# A helical minibinder against an Auritidibacter ribonuclease P protein

The starting design is a 63-residue minibinder that rests two helices against the ribonuclease P protein component from Auritidibacter.

Target sequence: MLPRMNRIRKGKDFSRTIRSGTRAGGRNIVVSVAFQQQSENPEGLSPTRVGFITSKAVGNAVTRKTVQRRLRAAVASLFQEDHFPVGDHSSPAQDVVIRALPRSAQVDYHELRSDVAGQWLHAMKKMAQRDRTSMTEMAED

Starting design: PPDPLFVRSARMFVGVTRYELYKTDDPGEKRRLRREARDFIRELDPYPEYRANAEELFAAVAD

Backbone model:
């Protein structure tokens, strides 16, 4: 179960992450990440926030609820994973949206969790690389 | 002093790459990740304090 502080609460933040975020897709899910908008909050107190999308393409209502529950459990376990780069005071604040693909209803929890972890890491790394490239290009002007 | 946007991107890159080094047992993947970390450390040459900190964090998991 994800604490309320680790859930995307505002629709605008959810939409921004989907529309403008950096994406990485696996066989079972797509992860979108975006840095949270800067605020006056202390850097180490801006926790990662997560949202989920389980469309009708995944299955009927029972199937969608099951997949979403398993995705929440996977994320919750990653927040407790040693050295996973989220949630500590040195981690940059981000918003994350995880979209289930139809295959997610057909795989076991272990494969689903592995795909979530891998695609989340890949998206974060791409986002960090994107920002560095943009800053290098601005400096060269 | 480095741009705050660079700092957040650098911290995220280090965190992700450090975790990947921590978790992988595959020697080829370790070599690739170590090369990637080394290349990033060179980007920190203008910022010695940040460079030293990143080197320390990678050394803790690179064995």
């Amino acid at each position: 179960m994800l604490p309320r502080m680790n859930r995307i609460r505002k629709g605008k933040d959810f939409s921004r992450t989907i529309r403008s975020g950096t994406r990485a897709g696996g066989r079972n899910i797509v992860v979108s990440v975006a840095f949270q908008q800067q605020s006056e909050n202390p850097e180490g107190l801006s926790p990662t926030r997560v949202g989920f999308i389980t469309s009708k393409a995944v299955g009927n209502a029972v199937t969608r609820k099951t997949v979403q529950r398993r995705l929440r459990a996977a994320v919750a376990s990653l927040f407790q994973e040693d050295h996973f780069p989220v949630g500590d005071h040195s981690s940059p604040a981000q918003d994350v949206v995880i979209r289930a693909l139809p295959r997610s209803a057909q795989v076991d929890y272990h494969e689903l969790r592995s795909d979530v972890a891998g695609q989340w890491l890949h998206a974060m790394k791409k986002m960090a690389q994107r920002d560095r490239t943009s800053m290098t290009e601005m400096a060269e002007d | 002093p480095p741009d705050p946007l660079f700092v957040r991107s650098a911290r995220m890159f280090v965190g992700v790459t450090r975790y990947e080094l921590y978790k992988t047992d595959d020697p080829g993947e370790k070599r690739r990740l170590r090369r990637e970390a080394r290349d990033f450390i060179r980007e920190l040459d203008p910022y010695p304090e940040y460079r030293a900190n990143a080197e320390e964090l990678f050394a803790a998991v690179a064995d």

Binder helix 1 supplies most of the interface. Its M12, F13 and V16 lie along the target's C-terminal helix between L121 and Q129, and its Y19 reaches the target loop from E81 to P85. Binder E20 and E36 form salt bridges with target K125, while F40 and E43 on binder helix 2 meet target R132.

All structures and binding outcomes here come from a prediction model, not from measurement. Each variant is built on and compared with the baseline, the best design up to that point. Edits always name binder residues.

## Helix 2 near target R132, and the binder's N-terminus

P4S and L44K replace two residues with no stable target contact. In this variant, the predicted interaction with the target is preserved, and the baseline stays. S4 remains out of contact, while K44 lies against target R132, where added contact may offset repulsion between the positive charges.

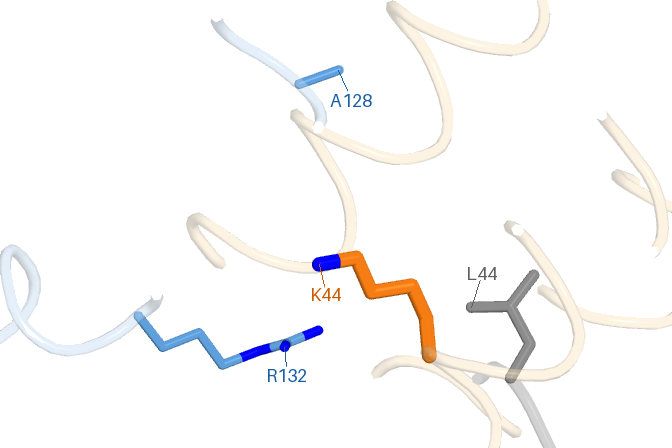
L44K near target A128 and R132, with the old side chain in gray, the new one in orange and target residues in blue. These views use one predicted model apiece and draw its polar contacts as dashes; only those that persist from model to model count as bonds in the text.

E43R, again paired with L44K, replaces the glutamate that forms a salt bridge with target R132. By the model's reckoning, this variant is about as good a binder as the baseline, and it is not kept. R43 touches target R132 despite their like charges, K44 makes no lasting contact, and binder F40 gains target A128 and Q129. The salt bridge may be worth little, or the new packing may compensate.

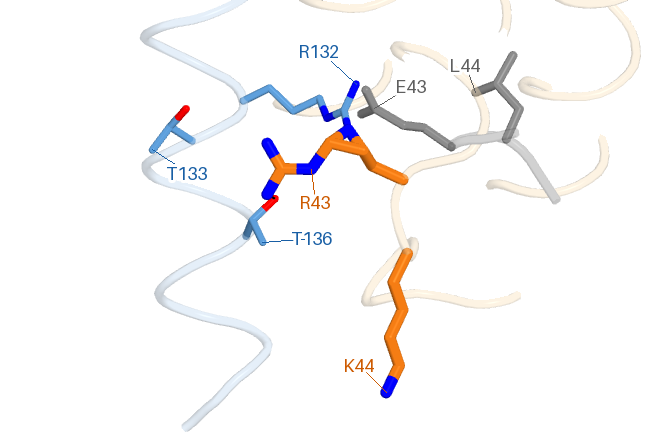
E43R and L44K with target R132, T133 and T136.

D3E lengthens a residue that touches target M135, and E49R reverses a loop charge with no stable target contact. D3E with E49R on the target: probable improvement, according to the model. Both edits enter the baseline. The backbone of E3 hydrogen-bonds to target Q38, and binder L5 gains target F35 and D131, while R49 stays out of contact. The start of helix 1 may sit better, but neither edit can be credited alone.

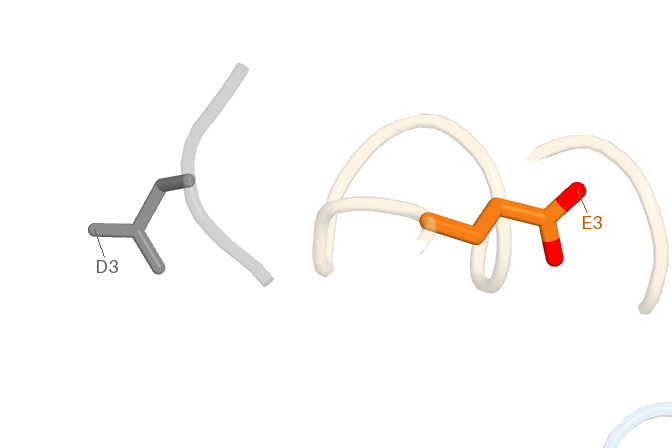
D3E, with the old binder laid onto the new pose and no target residue close enough to draw.

L44K is now made alone, at a leucine that still has no regular partner on the target. According to the prediction, this variant binds worse than the baseline, and it is dropped. K44 finds no partner either, and binder E43 loses contact with target R132. The contacts do not clearly explain why an edit tolerated in the earlier pairs is costly here.

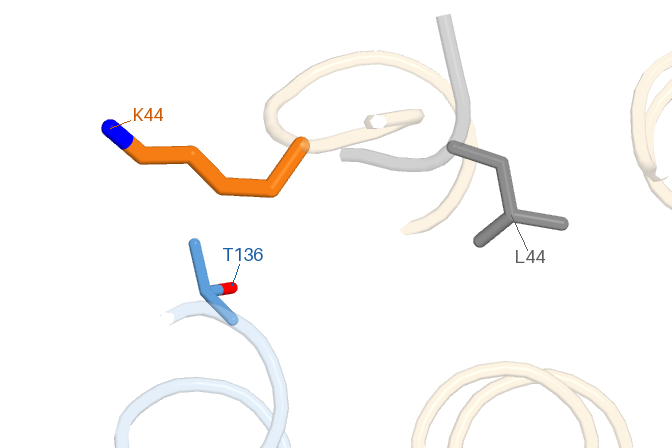
L44K near target T136, with the old binder laid onto the new pose.

E43F puts an aromatic ring in place of the glutamate, which in this baseline simply rests against target R132. Against the target, the variant is predicted to perform better than the baseline, and the edit is carried forward. F43 touches both R132 and T136 of the target. Binder F6 also reaches target A139, and binder R8 makes a salt bridge with target D131. The ring probably covers the arginine's flat guanidinium group and the nearby threonine better than glutamate can.

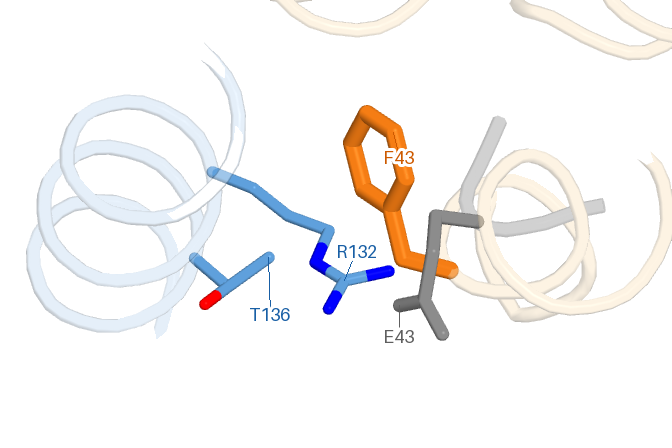
E43F with target R132 and T136.

## The target's E81 loop and C-terminal helix

L5Q changes a leucine touching target Q38 and M135. It comes with Y19T, at a tyrosine that hydrogen-bonds to target E81 and nestles among H83, F84, P85 and L121. When the pair is introduced into the baseline, predicted binding is greatly weakened, and neither edit is kept. Q5 touches target F35 and hydrogen-bonds to D131. T19 bonds to the backbone of target H83 and keeps L121, but loses E81, F84 and P85. Losing the tyrosine is a plausible cause, though L5Q may contribute.

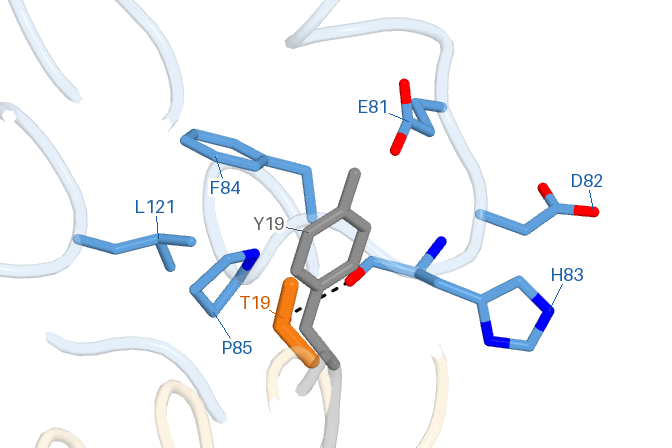
Y19T with target E81, D82, H83, F84, P85 and L121.

F40I replaces a residue that lies across target A128, Q129 and R132 and bonds to R132 through its backbone. In this variant, the modelled interaction is severely weakened, so F40 stays. I40 holds none of these contacts, suggesting that a shorter, branched side chain cannot span the gap, however hydrophobic it is.

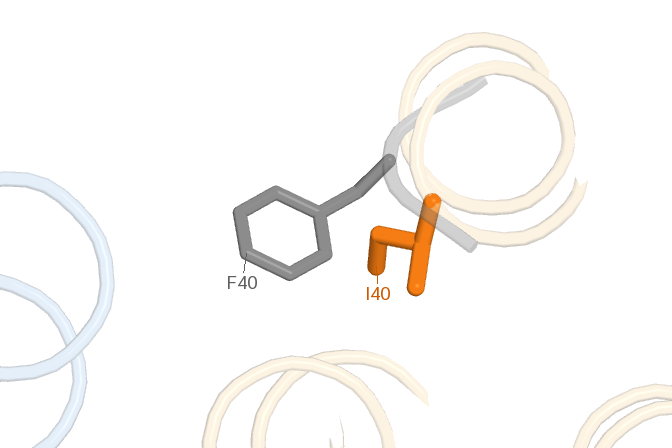
F40I, with the old binder laid onto the new pose and no target residue near enough to show.

F6M replaces the ring touching target M135, T136 and A139. By the model's reckoning, the variant is a weaker binder than the baseline, and it is set aside. M6 keeps only target M135. A flexible chain seems to cover this stretch of helix less well than a broad ring.

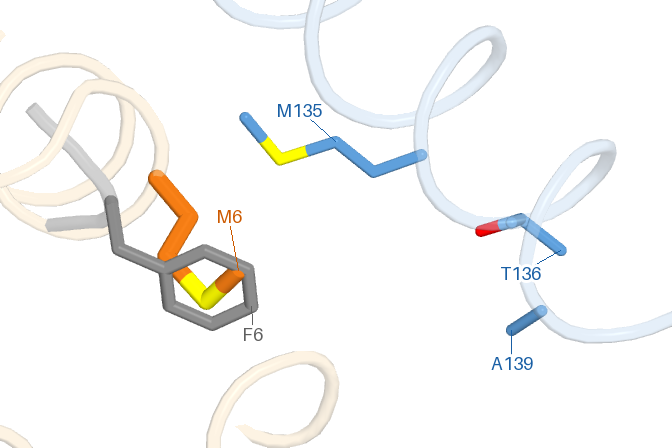
F6M with target M135, T136 and A139.

E20D shortens, by one methylene, an acid that forms a salt bridge with target K125. E20D on the target: probable impairment, and a large one in the model, so E20 stays. D20 only grazes the lysine. Since the charge is unchanged, reach is the likely issue.

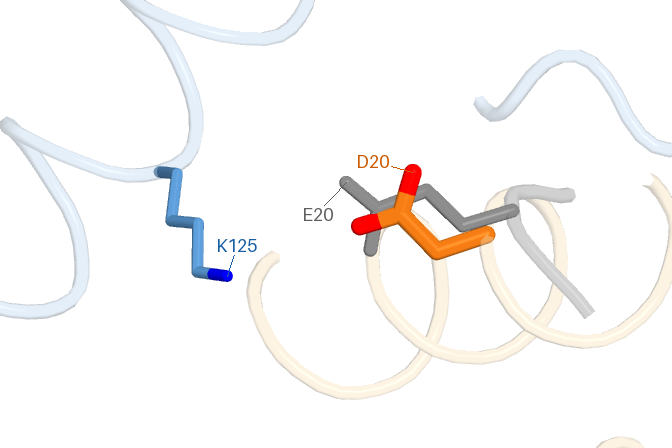
E20D with target K125.

F43Q substitutes an amide for the ring resting on target R132 and T136. According to the prediction, the variant binds worse than the baseline, which is retained. Q43 touches target R132 and M135 but misses T136, consistent with a ring suiting this patch better than a polar chain.

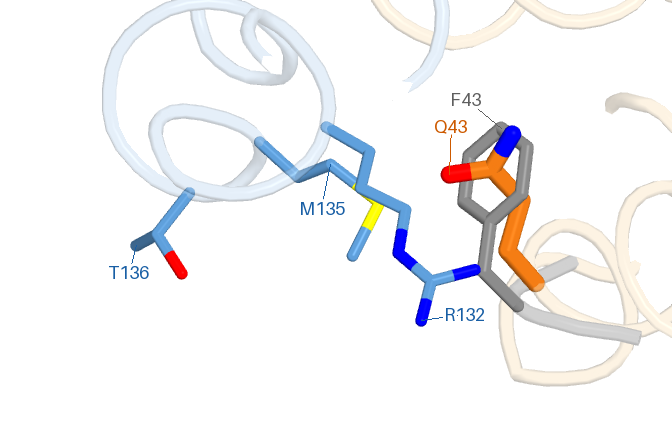
F43Q with target R132, M135 and T136.

F40Y adds a hydroxyl to the ring lying on target A128, Q129 and R132. The variant is expected to perform far worse than the baseline and is discarded. Y40 keeps those neighbors and adds a hydrogen bond to the backbone of target A128, so its contacts alone do not explain the drop. The site may be too tight for a hydroxyl, or burying one may cost more than the bond repays.

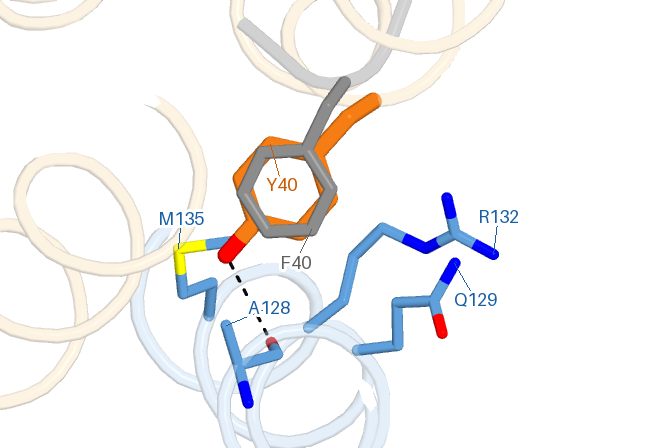
F40Y with target A128, Q129, R132 and M135.

## Around target K125 and the neighboring loop

T17D changes a threonine that only brushes target K125, while F43V shrinks the side chain on target R132 and T136. When both are introduced, computed binding is weakened, and the baseline stands. D17 forms a salt bridge with target K125, but V43 falls out of contact. The lost ring may outweigh the new bridge, although the two effects are not separated.

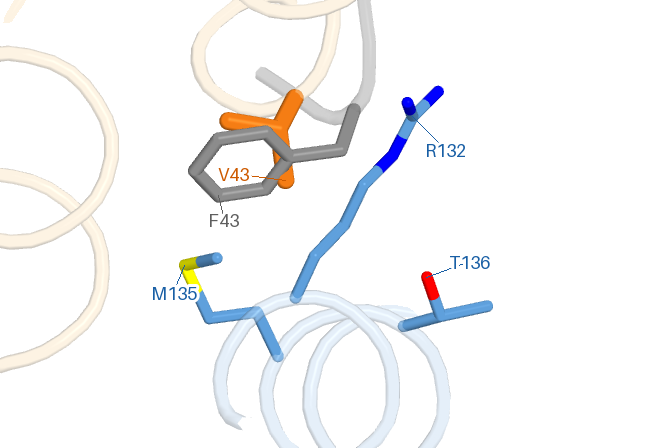
F43V with target R132, M135 and T136.

T17W places a bulky ring at the same lightly contacting position beside target K125. In this variant, the predicted interaction is much weaker, and T17 stays. W17 presses against the lysine and the binder shifts its pose, with binder L5, F6 and R8 losing target M135, A139 and F35, respectively. Tryptophan probably does not fit the original arrangement.

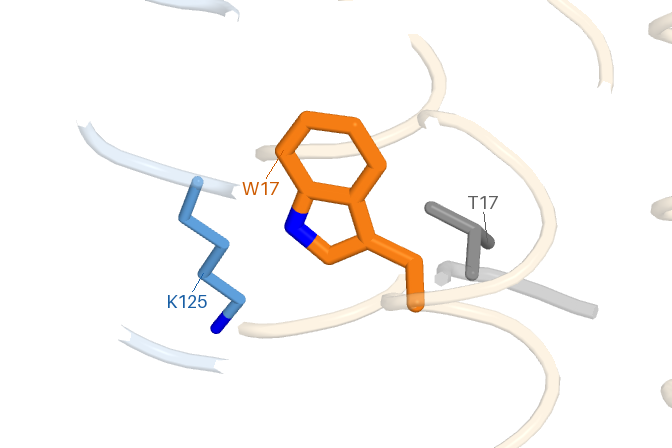
T17W with target K125.

Y19F removes only the hydroxyl from the tyrosine that sits against the target loop and hydrogen-bonds to its E81. By the model's reckoning, the variant is a far weaker binder than the baseline, and it is not adopted. F19 still touches target E81, H83, F84, P85 and L121, but the hydrogen bond is gone. That points to the bond as important, and fits the earlier Y19T variant, which also lacks it.

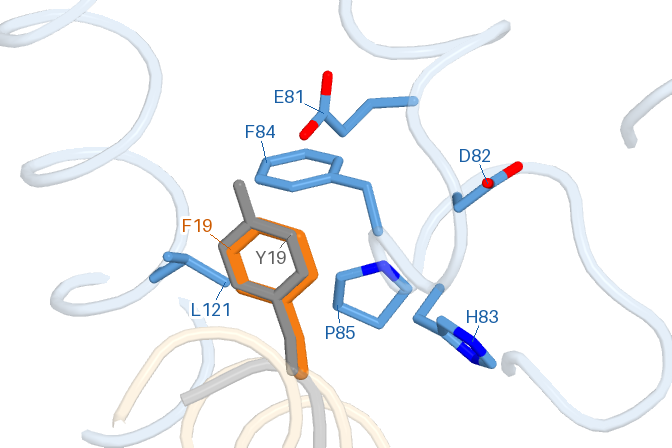
Y19F with target E81, D82, H83, F84, P85 and L121.

L33K changes a helix 2 leucine in marginal contact with target K125. L33K on the target: probable impairment in the model, so L33 remains. K33 brings a positive charge close to that lysine, and binder F40 loses its backbone bond to target R132. Charge repulsion is a likely cause.

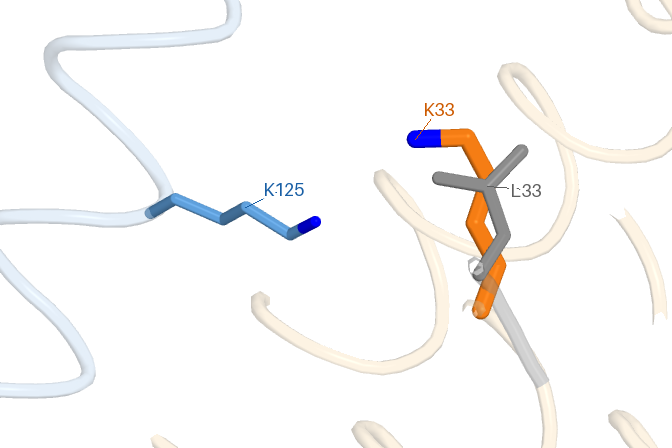
L33K with target K125.

V16M lengthens a residue set against target L121, M124 and K125, and Y22W enlarges one touching target D82 and H83. According to the prediction, this variant binds far worse than the baseline, and both edits are dropped. M16 keeps the same neighbors, while W22 hydrogen-bonds to target H83 but leaves D82. Extra bulk may disturb the seating of helix 1, though the loss cannot be assigned to either edit.

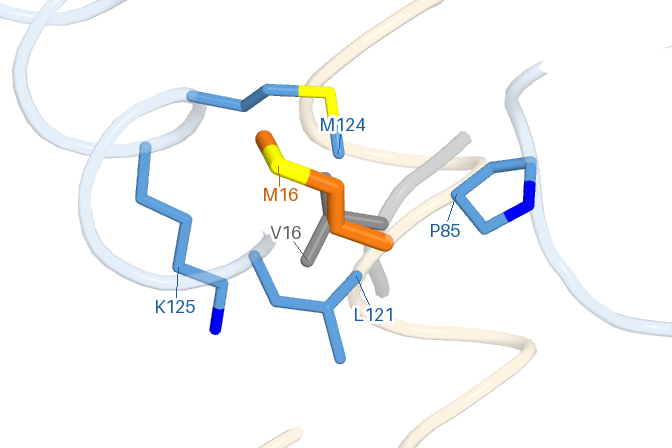
V16M with target P85, L121, M124 and K125.

## Helix 1 near target M135 and P92

F6H puts a smaller, more polar ring where phenylalanine touches target M135, T136 and A139, and R11E reverses a charge beside target P92. The variant is predicted to perform worse than the baseline and is not kept. H6 touches only target M135, E11 still meets target P92, and binder F43 loses target T136. The reduced coverage resembles F6M and may explain the result, but R11E could share the cost.

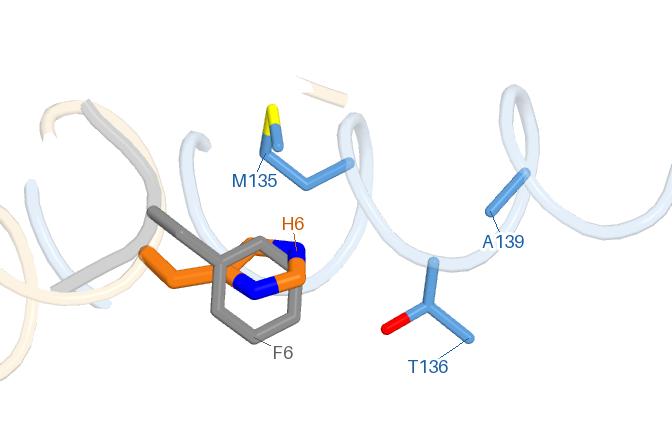
F6H with target M135, T136 and A139.

## The whole interface

The best design carries D3E, E43F and E49R. It is predicted to bind far better than the starting design, and its interface is modelled with confidence.

Final design: PPEPLFVRSARMFVGVTRYELYKTDDPGEKRRLRREARDFIRFLDPYPRYRANAEELFAAVAD

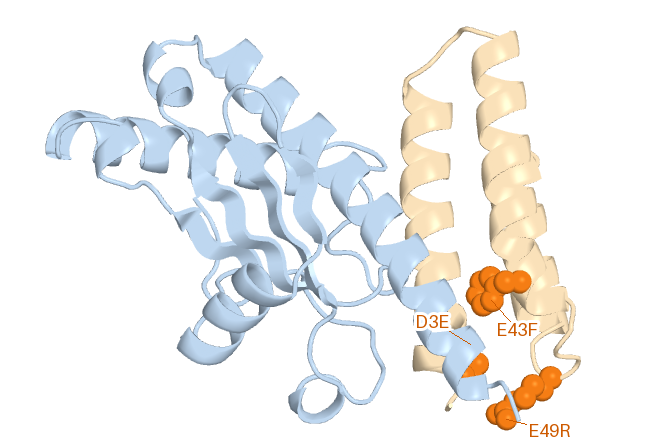
The final complex, with the target in pale blue, the binder in pale orange and side chains that differ from the start as orange spheres.

The predictions favor phenylalanines at binder positions 6, 40 and 43, covering the target helix from A128 to A139. Position 40 appears especially strict, accepting neither isoleucine nor tyrosine. At position 43, a ring does better than an acid even though the target offers an arginine.

They also favor precise polar contacts: tyrosine at binder position 19, with its hydroxyl on target E81, and glutamate at position 20, long enough to reach target K125. Binder M12, F13 and V16 form the hydrophobic middle, although M12 and F13 are untested. Binder E3 and R49 are supported only as a pair.

The changes to avoid, by these predictions, are trading the contacting rings for smaller or flexible side chains, placing tryptophan at binder position 17, enlarging positions 16 and 22 together, and adding lysine at position 33 or 44, near the target's positively charged K125 and R132.